User: The target is a LysR family transcriptional regulator from Pseudomonadota.

Target sequence: MNTSIPWEWYRTFLAVLQEGSLSGASRTLNITQPTAGRHIAGLENALGQALFTRSQTGLLATDAAAGAAGARRGDGQHRPGAGTHGG

Starting minibinder: SSESEEDIRARLKERRMQRLKNILVLLFKHFKAESGGEGREEKLQELKRLARRVIKKRFGDVDDFWAEFLAAVQ

In silico complex, binder last:
């Protein structure tokens, strides 16, 4: 399911970054916290990469984004053997 | 060459900022590659505005970083 990412998912992602939590983002966007969580999970699934680790004080971006052109796994179950070199 | 706790914190902040930049570049390139048609430019500008607010709130004054980010998502 790698269709166009809905605009709302990008907006939710940025709100989570800004607020530092799903609960803060949900209040800012006036959506439920489960809805905000689904937006983030959907975005991560569409990109094939985890974007966050759990943190209330800030974004803990995964290393997967650092190798976007090189495709380094972050923390998800992508494929064995791709998490070391090359990326 | 002793390293203070403030120096360590500054390096960790820079690593987090670079990771955030990489995620944002990935997302913006994906948005631009898939989004075409009505409202695309308005949505792109809103994403840029929100991303700048996030970067400034999390990392303070980062105009050089922002300029590099904009160039990377060109």

All structures and binding outcomes here are computed, not measured.

L26, in the binder's first helix, grazes target L47 and Q49. Tell me if L26M compromises binding.

Reply: No, predicted binding is intact. M26 rests against target Q49, but exchanging similarly sized nonpolar side chains seems to add little. The starting binder remains the parent sequence.

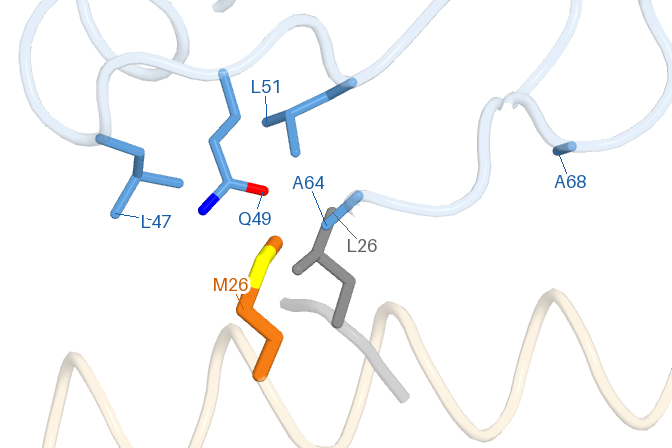
L26M near target L47, Q49 and L51, with the old side chain gray, the new one orange and target residues blue. These views use one predicted model apiece and draw its polar contacts as dashes; the text follows the consensus of the predictions, so the two can differ.

User: Q45, in the binder's second helix, has no stable target contact. Classify the effect of Q45E on affinity: enhancing, neutral, or detrimental?

Reply: Neutral, as modelled. The pose shifts, but the added negative charge finds no lasting partner on the target. The parent sequence keeps Q45.

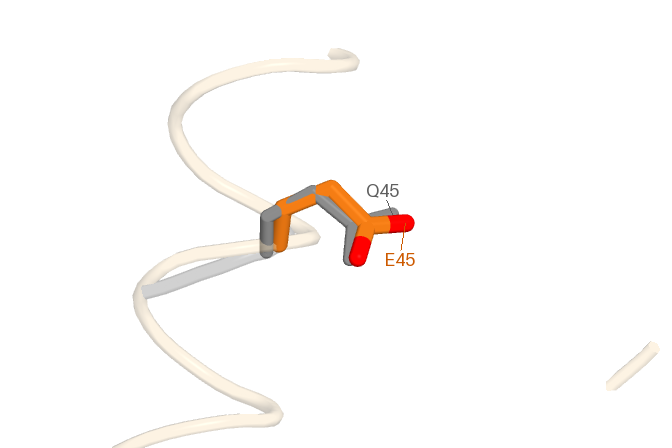
Q45E, with the old binder laid onto the new pose and no target residue close enough to draw.

User: Binder L27, in the first helix, contacts target Y10, F13 and L43. I'm thinking about L27V. Worth it?

Reply: Probably, yes. A gain in binding is predicted. V27 keeps target Y10 and F13 and trades L43 for L51. Binder L24, L26 and V54 gain contacts with target F13, A65 and L14, respectively, so the shorter side chain may let the helices settle closer. L27V joins the parent sequence.

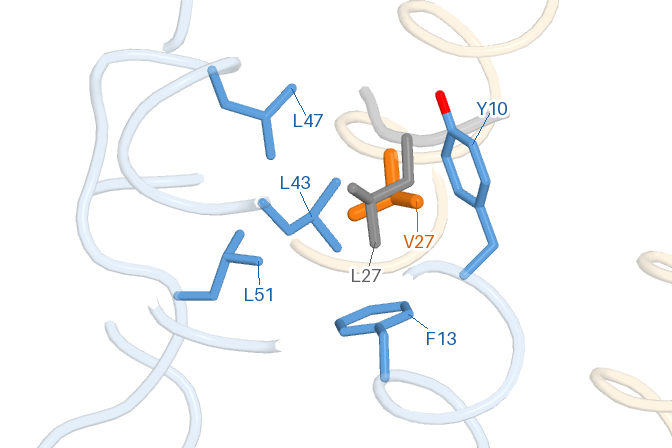
L27V among target Y10, F13, L43 and L51.

User: Binder L50, in the second helix, lies against target L14. Would the L50I design bind more weakly than the parent sequence, or more strongly?

Reply: Probably neither; the predictions are roughly equal. I50 touches target R11 as well as L14, while gains and losses elsewhere appear to cancel. L50 stays.

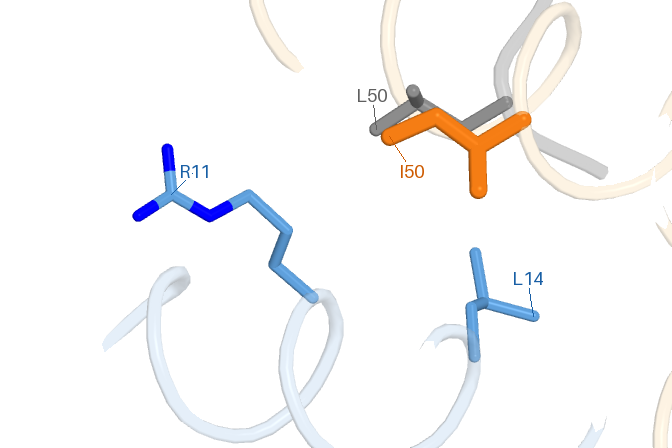
L50I beside target R11 and L14.

User: F31, in the binder's first helix, meets target Y10. True or false: F31Q would outperform the parent sequence.

Reply: False, it is predicted to underperform. Q31 reaches target W7 and Y10, but binder R19 loses its salt bridge to target D63, and binder L26 loses target A65. A polar amide probably suits this aromatic patch less well than a ring. F31 stays.

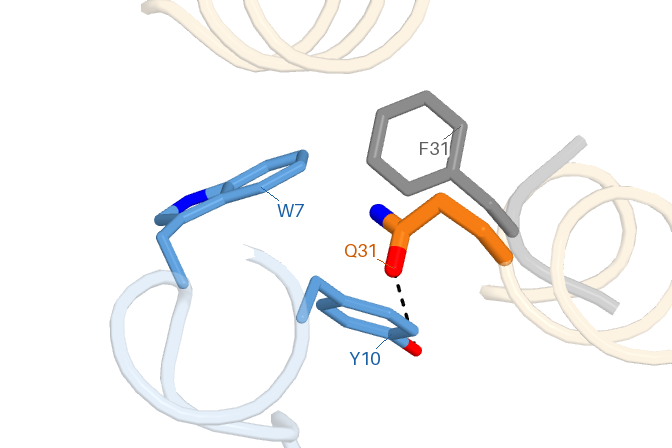
F31Q beside target W7 and Y10.

User: Binder K43, in the second helix, leans on target W7. Tell me if K43Q compromises binding.

Reply: It doesn't; it strengthens predicted binding. Q43 still meets target W7, which binder F31 now touches too. A shorter, uncharged side chain may help the binder close around that tryptophan. K43Q is carried forward.

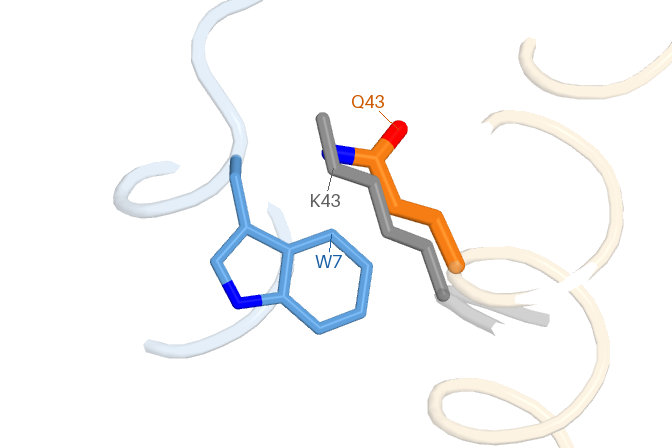
K43Q next to target W7.

User: Binder L24, in the first helix, contacts target F13 and L17. Binder loop residue E34 lies against target S4 and I5, hydrogen bonding to the I5 backbone and to Y10. Is L24A/E34G enhancing, neutral, or detrimental?

Reply: Detrimental, by prediction. A24 only skims its partners, G34 has no stable contact, and binder R58 loses its hydrogen bond to the target L17 backbone. Lost packing and hydrogen bonds probably outweigh new contacts by binder V27 and F28, though the two changes' effects can't be separated. Neither is kept.

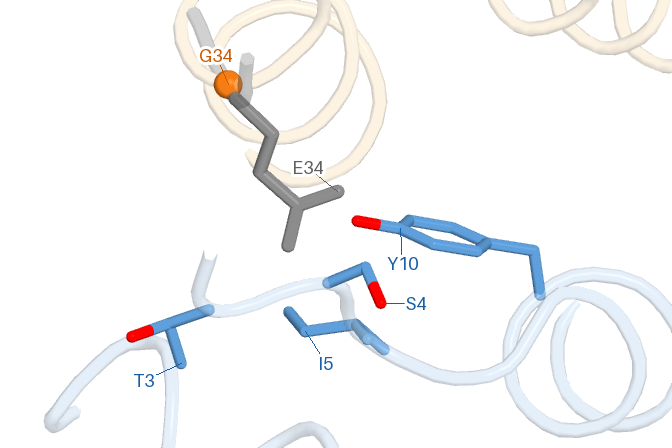
E34G near target T3, S4, I5 and Y10.

User: Neither S2, in a binder loop, nor F59, in its second helix, holds a target contact. Is S2P/F59Y worth trying?

Reply: Probably, yes. Binding is predicted to improve. Neither new residue engages the target, so the contacts don't explain the gain or show which change matters. Both enter the parent sequence.

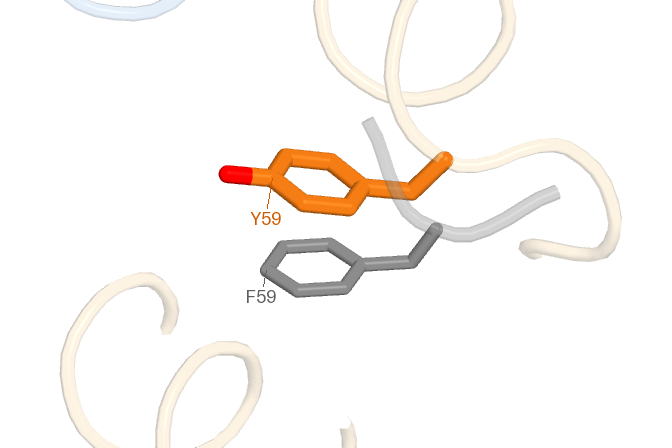
F59Y, with no target residue close enough to draw.

User: Binder loop residue S35 brushes target S4, while I55, in the binder's second helix, has no lasting target contact. Would S35H/I55L bind more weakly or more strongly than the parent sequence?

Reply: Probably neither; modelled binding is about equal. H35 still only brushes target S4, and L55 adds no contact, which fits the tie. Neither change is adopted.

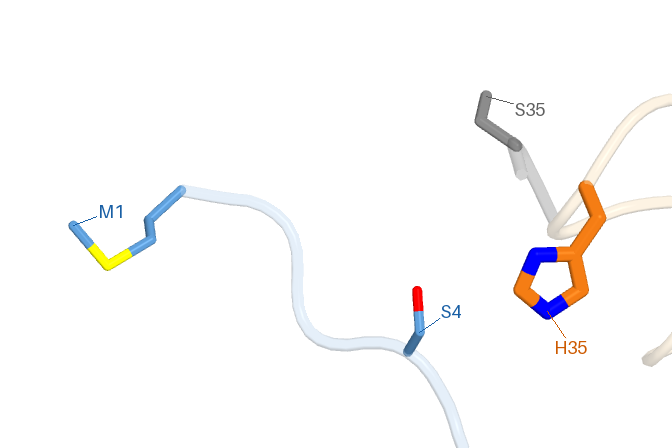
S35H near target M1 and S4.

User: The binder's own S4, in a loop, has no stable target contact, and its L24 sits against target F13 and L17. True or false: S4P/L24I would outperform the parent sequence.

Reply: False, it is predicted to do far worse. P4 stays off the target and I24 keeps both partners, while binder L26 loses target Q49. This design alone can't show which change is responsible. Both are dropped.

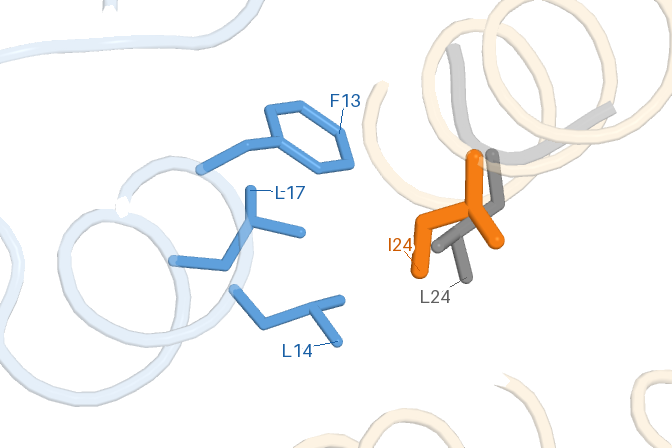
L24I beside target F13, L14 and L17.

User: Take just binder L24, with its contacts to target F13 and L17. Tell me if L24I alone compromises binding.

Reply: Yes, predicted binding is severely compromised, so this change could account for the previous loss. I24 touches the same residues, leaving the cause unclear. Isoleucine branches closer to the backbone and may fit this helical position poorly. L24 stays.

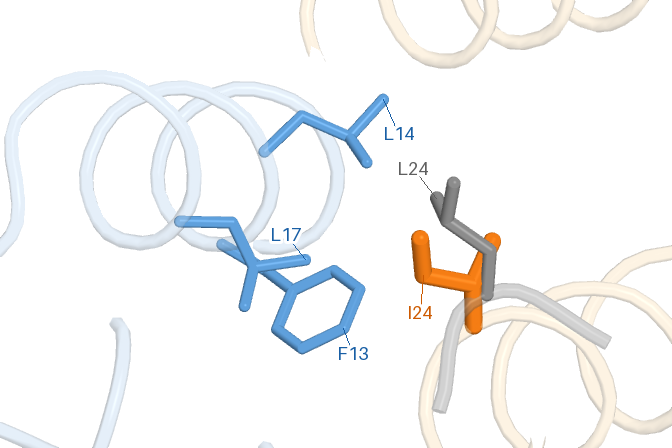
L24I alone, with target F13, L14 and L17.

User: Binder L20, in the first helix, contacts target L17; binder K56, in the second, has no regular target partner. Classify L20A/K56R: enhancing, neutral, or detrimental?

Reply: Enhancing, according to the prediction. A20 lightly touches target L17 and A61, and R56 remains off the interface. Less bulk at position 20 might ease the fit, but neither change is isolated. Both join the parent sequence.

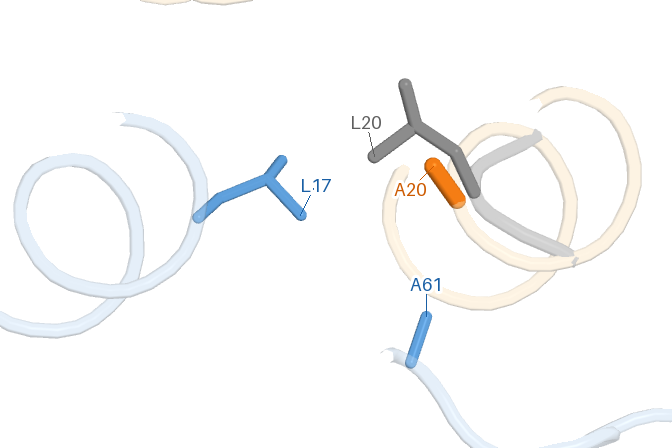
L20A near target L17 and A61.

User: Binder L24 now contacts target F13, and binder E46, in the second helix, contacts target W7. I'm thinking about L24Q/E46F. Worth it?

Reply: Probably not; binding is predicted to fall sharply. Q24 meets target F13, L14 and L17, and F46 meets target W7 and R11. Among other shifts, binder F31 loses target W7. Placing an amide among nonpolar side chains may be costly, though F46 could also contribute. Neither change is kept.

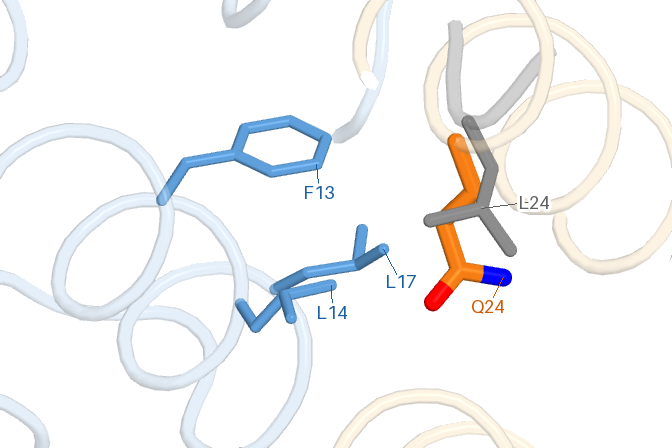
L24Q among target F13, L14 and L17.

User: M17, in the binder's first helix, makes no consistent target contact. Would M17A bind more weakly than the parent sequence, or more strongly?

Reply: More weakly, the prediction suggests. A17 is also off the interface, so target contacts offer no explanation. Methionine may support the binder's own fold, and it stays.

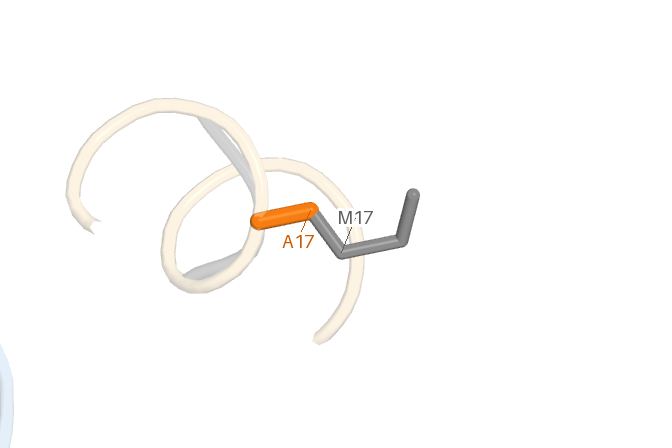
M17A, with no target residue near enough to show.

User: In the current parent sequence, loop residue S35 has no stable target contact. True or false: S35H alone would improve binding.

Reply: False, it is expected to underperform. H35 grazes target I5, and binder K57 loses target Q18. The earlier tie includes I55L and has a different parent sequence, so the effect may depend on context. S35 stays.

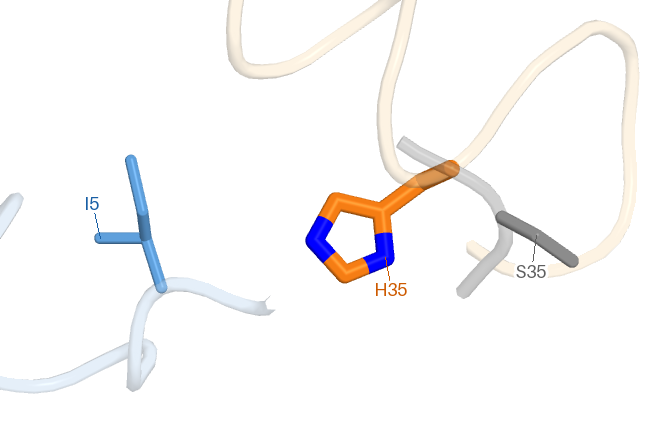
S35H next to target I5.

User: Binder L24 rests on target F13, now with the smaller A20 a helical turn away. Tell me if L24I compromises binding here.

Reply: Yes, predicted binding drops steeply. I24 contacts target F13 and L17, and binder A20 also settles against L17. The added contacts don't explain the loss, which again suggests that side-chain shape matters. L24 is retained.

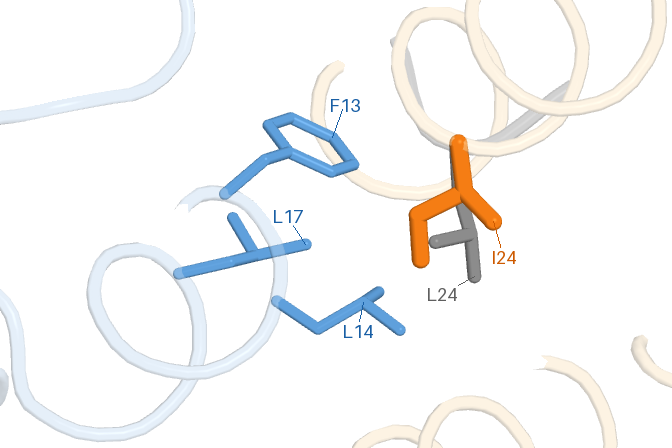
L24I shown with target F13, L14 and L17.

User: Which design is best overall, and what does this target want?

Reply: The best carries S2P/L20A/L27V/K43Q/K56R/F59Y. It is predicted to bind far better than the starting binder, with a confidently modelled interface.

Final sequence: SPESEEDIRARLKERRMQRAKNILVLVFKHFKAESGGEGREEQLQELKRLARRVIRKRYGDVDDFWAEFLAAVQ

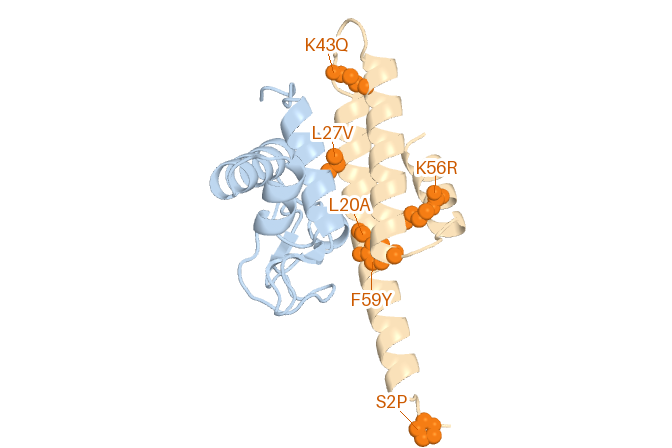
The final complex, with the target pale blue, the binder pale orange and side chains that differ from the start as orange spheres.

The predictions favor two helices presenting a mostly nonpolar face. On the first, binder I23, L24 and V27 gather around target F13, and binder F31 sets an aromatic ring against target W7 and Y10. Position 24 favors leucine, and position 27 the smaller valine. On the second, binder L47, L50, A51 and V54 cover target L14, while glutamine is preferred to lysine at binder position 43, beside target W7.

Polar side chains complete the interface: binder E34 hydrogen bonds to target Y10 and the I5 backbone, and binder R58 to the target L17 backbone. S2P/F59Y and L20A/K56R are supported only as pairs.

The predictions argue most clearly against isoleucine at binder position 24, and every design replacing that leucine fares worse. They also favor avoiding F31Q, M17A and S35H alone. Well-fitting side chains appear to matter more here than extra contacts.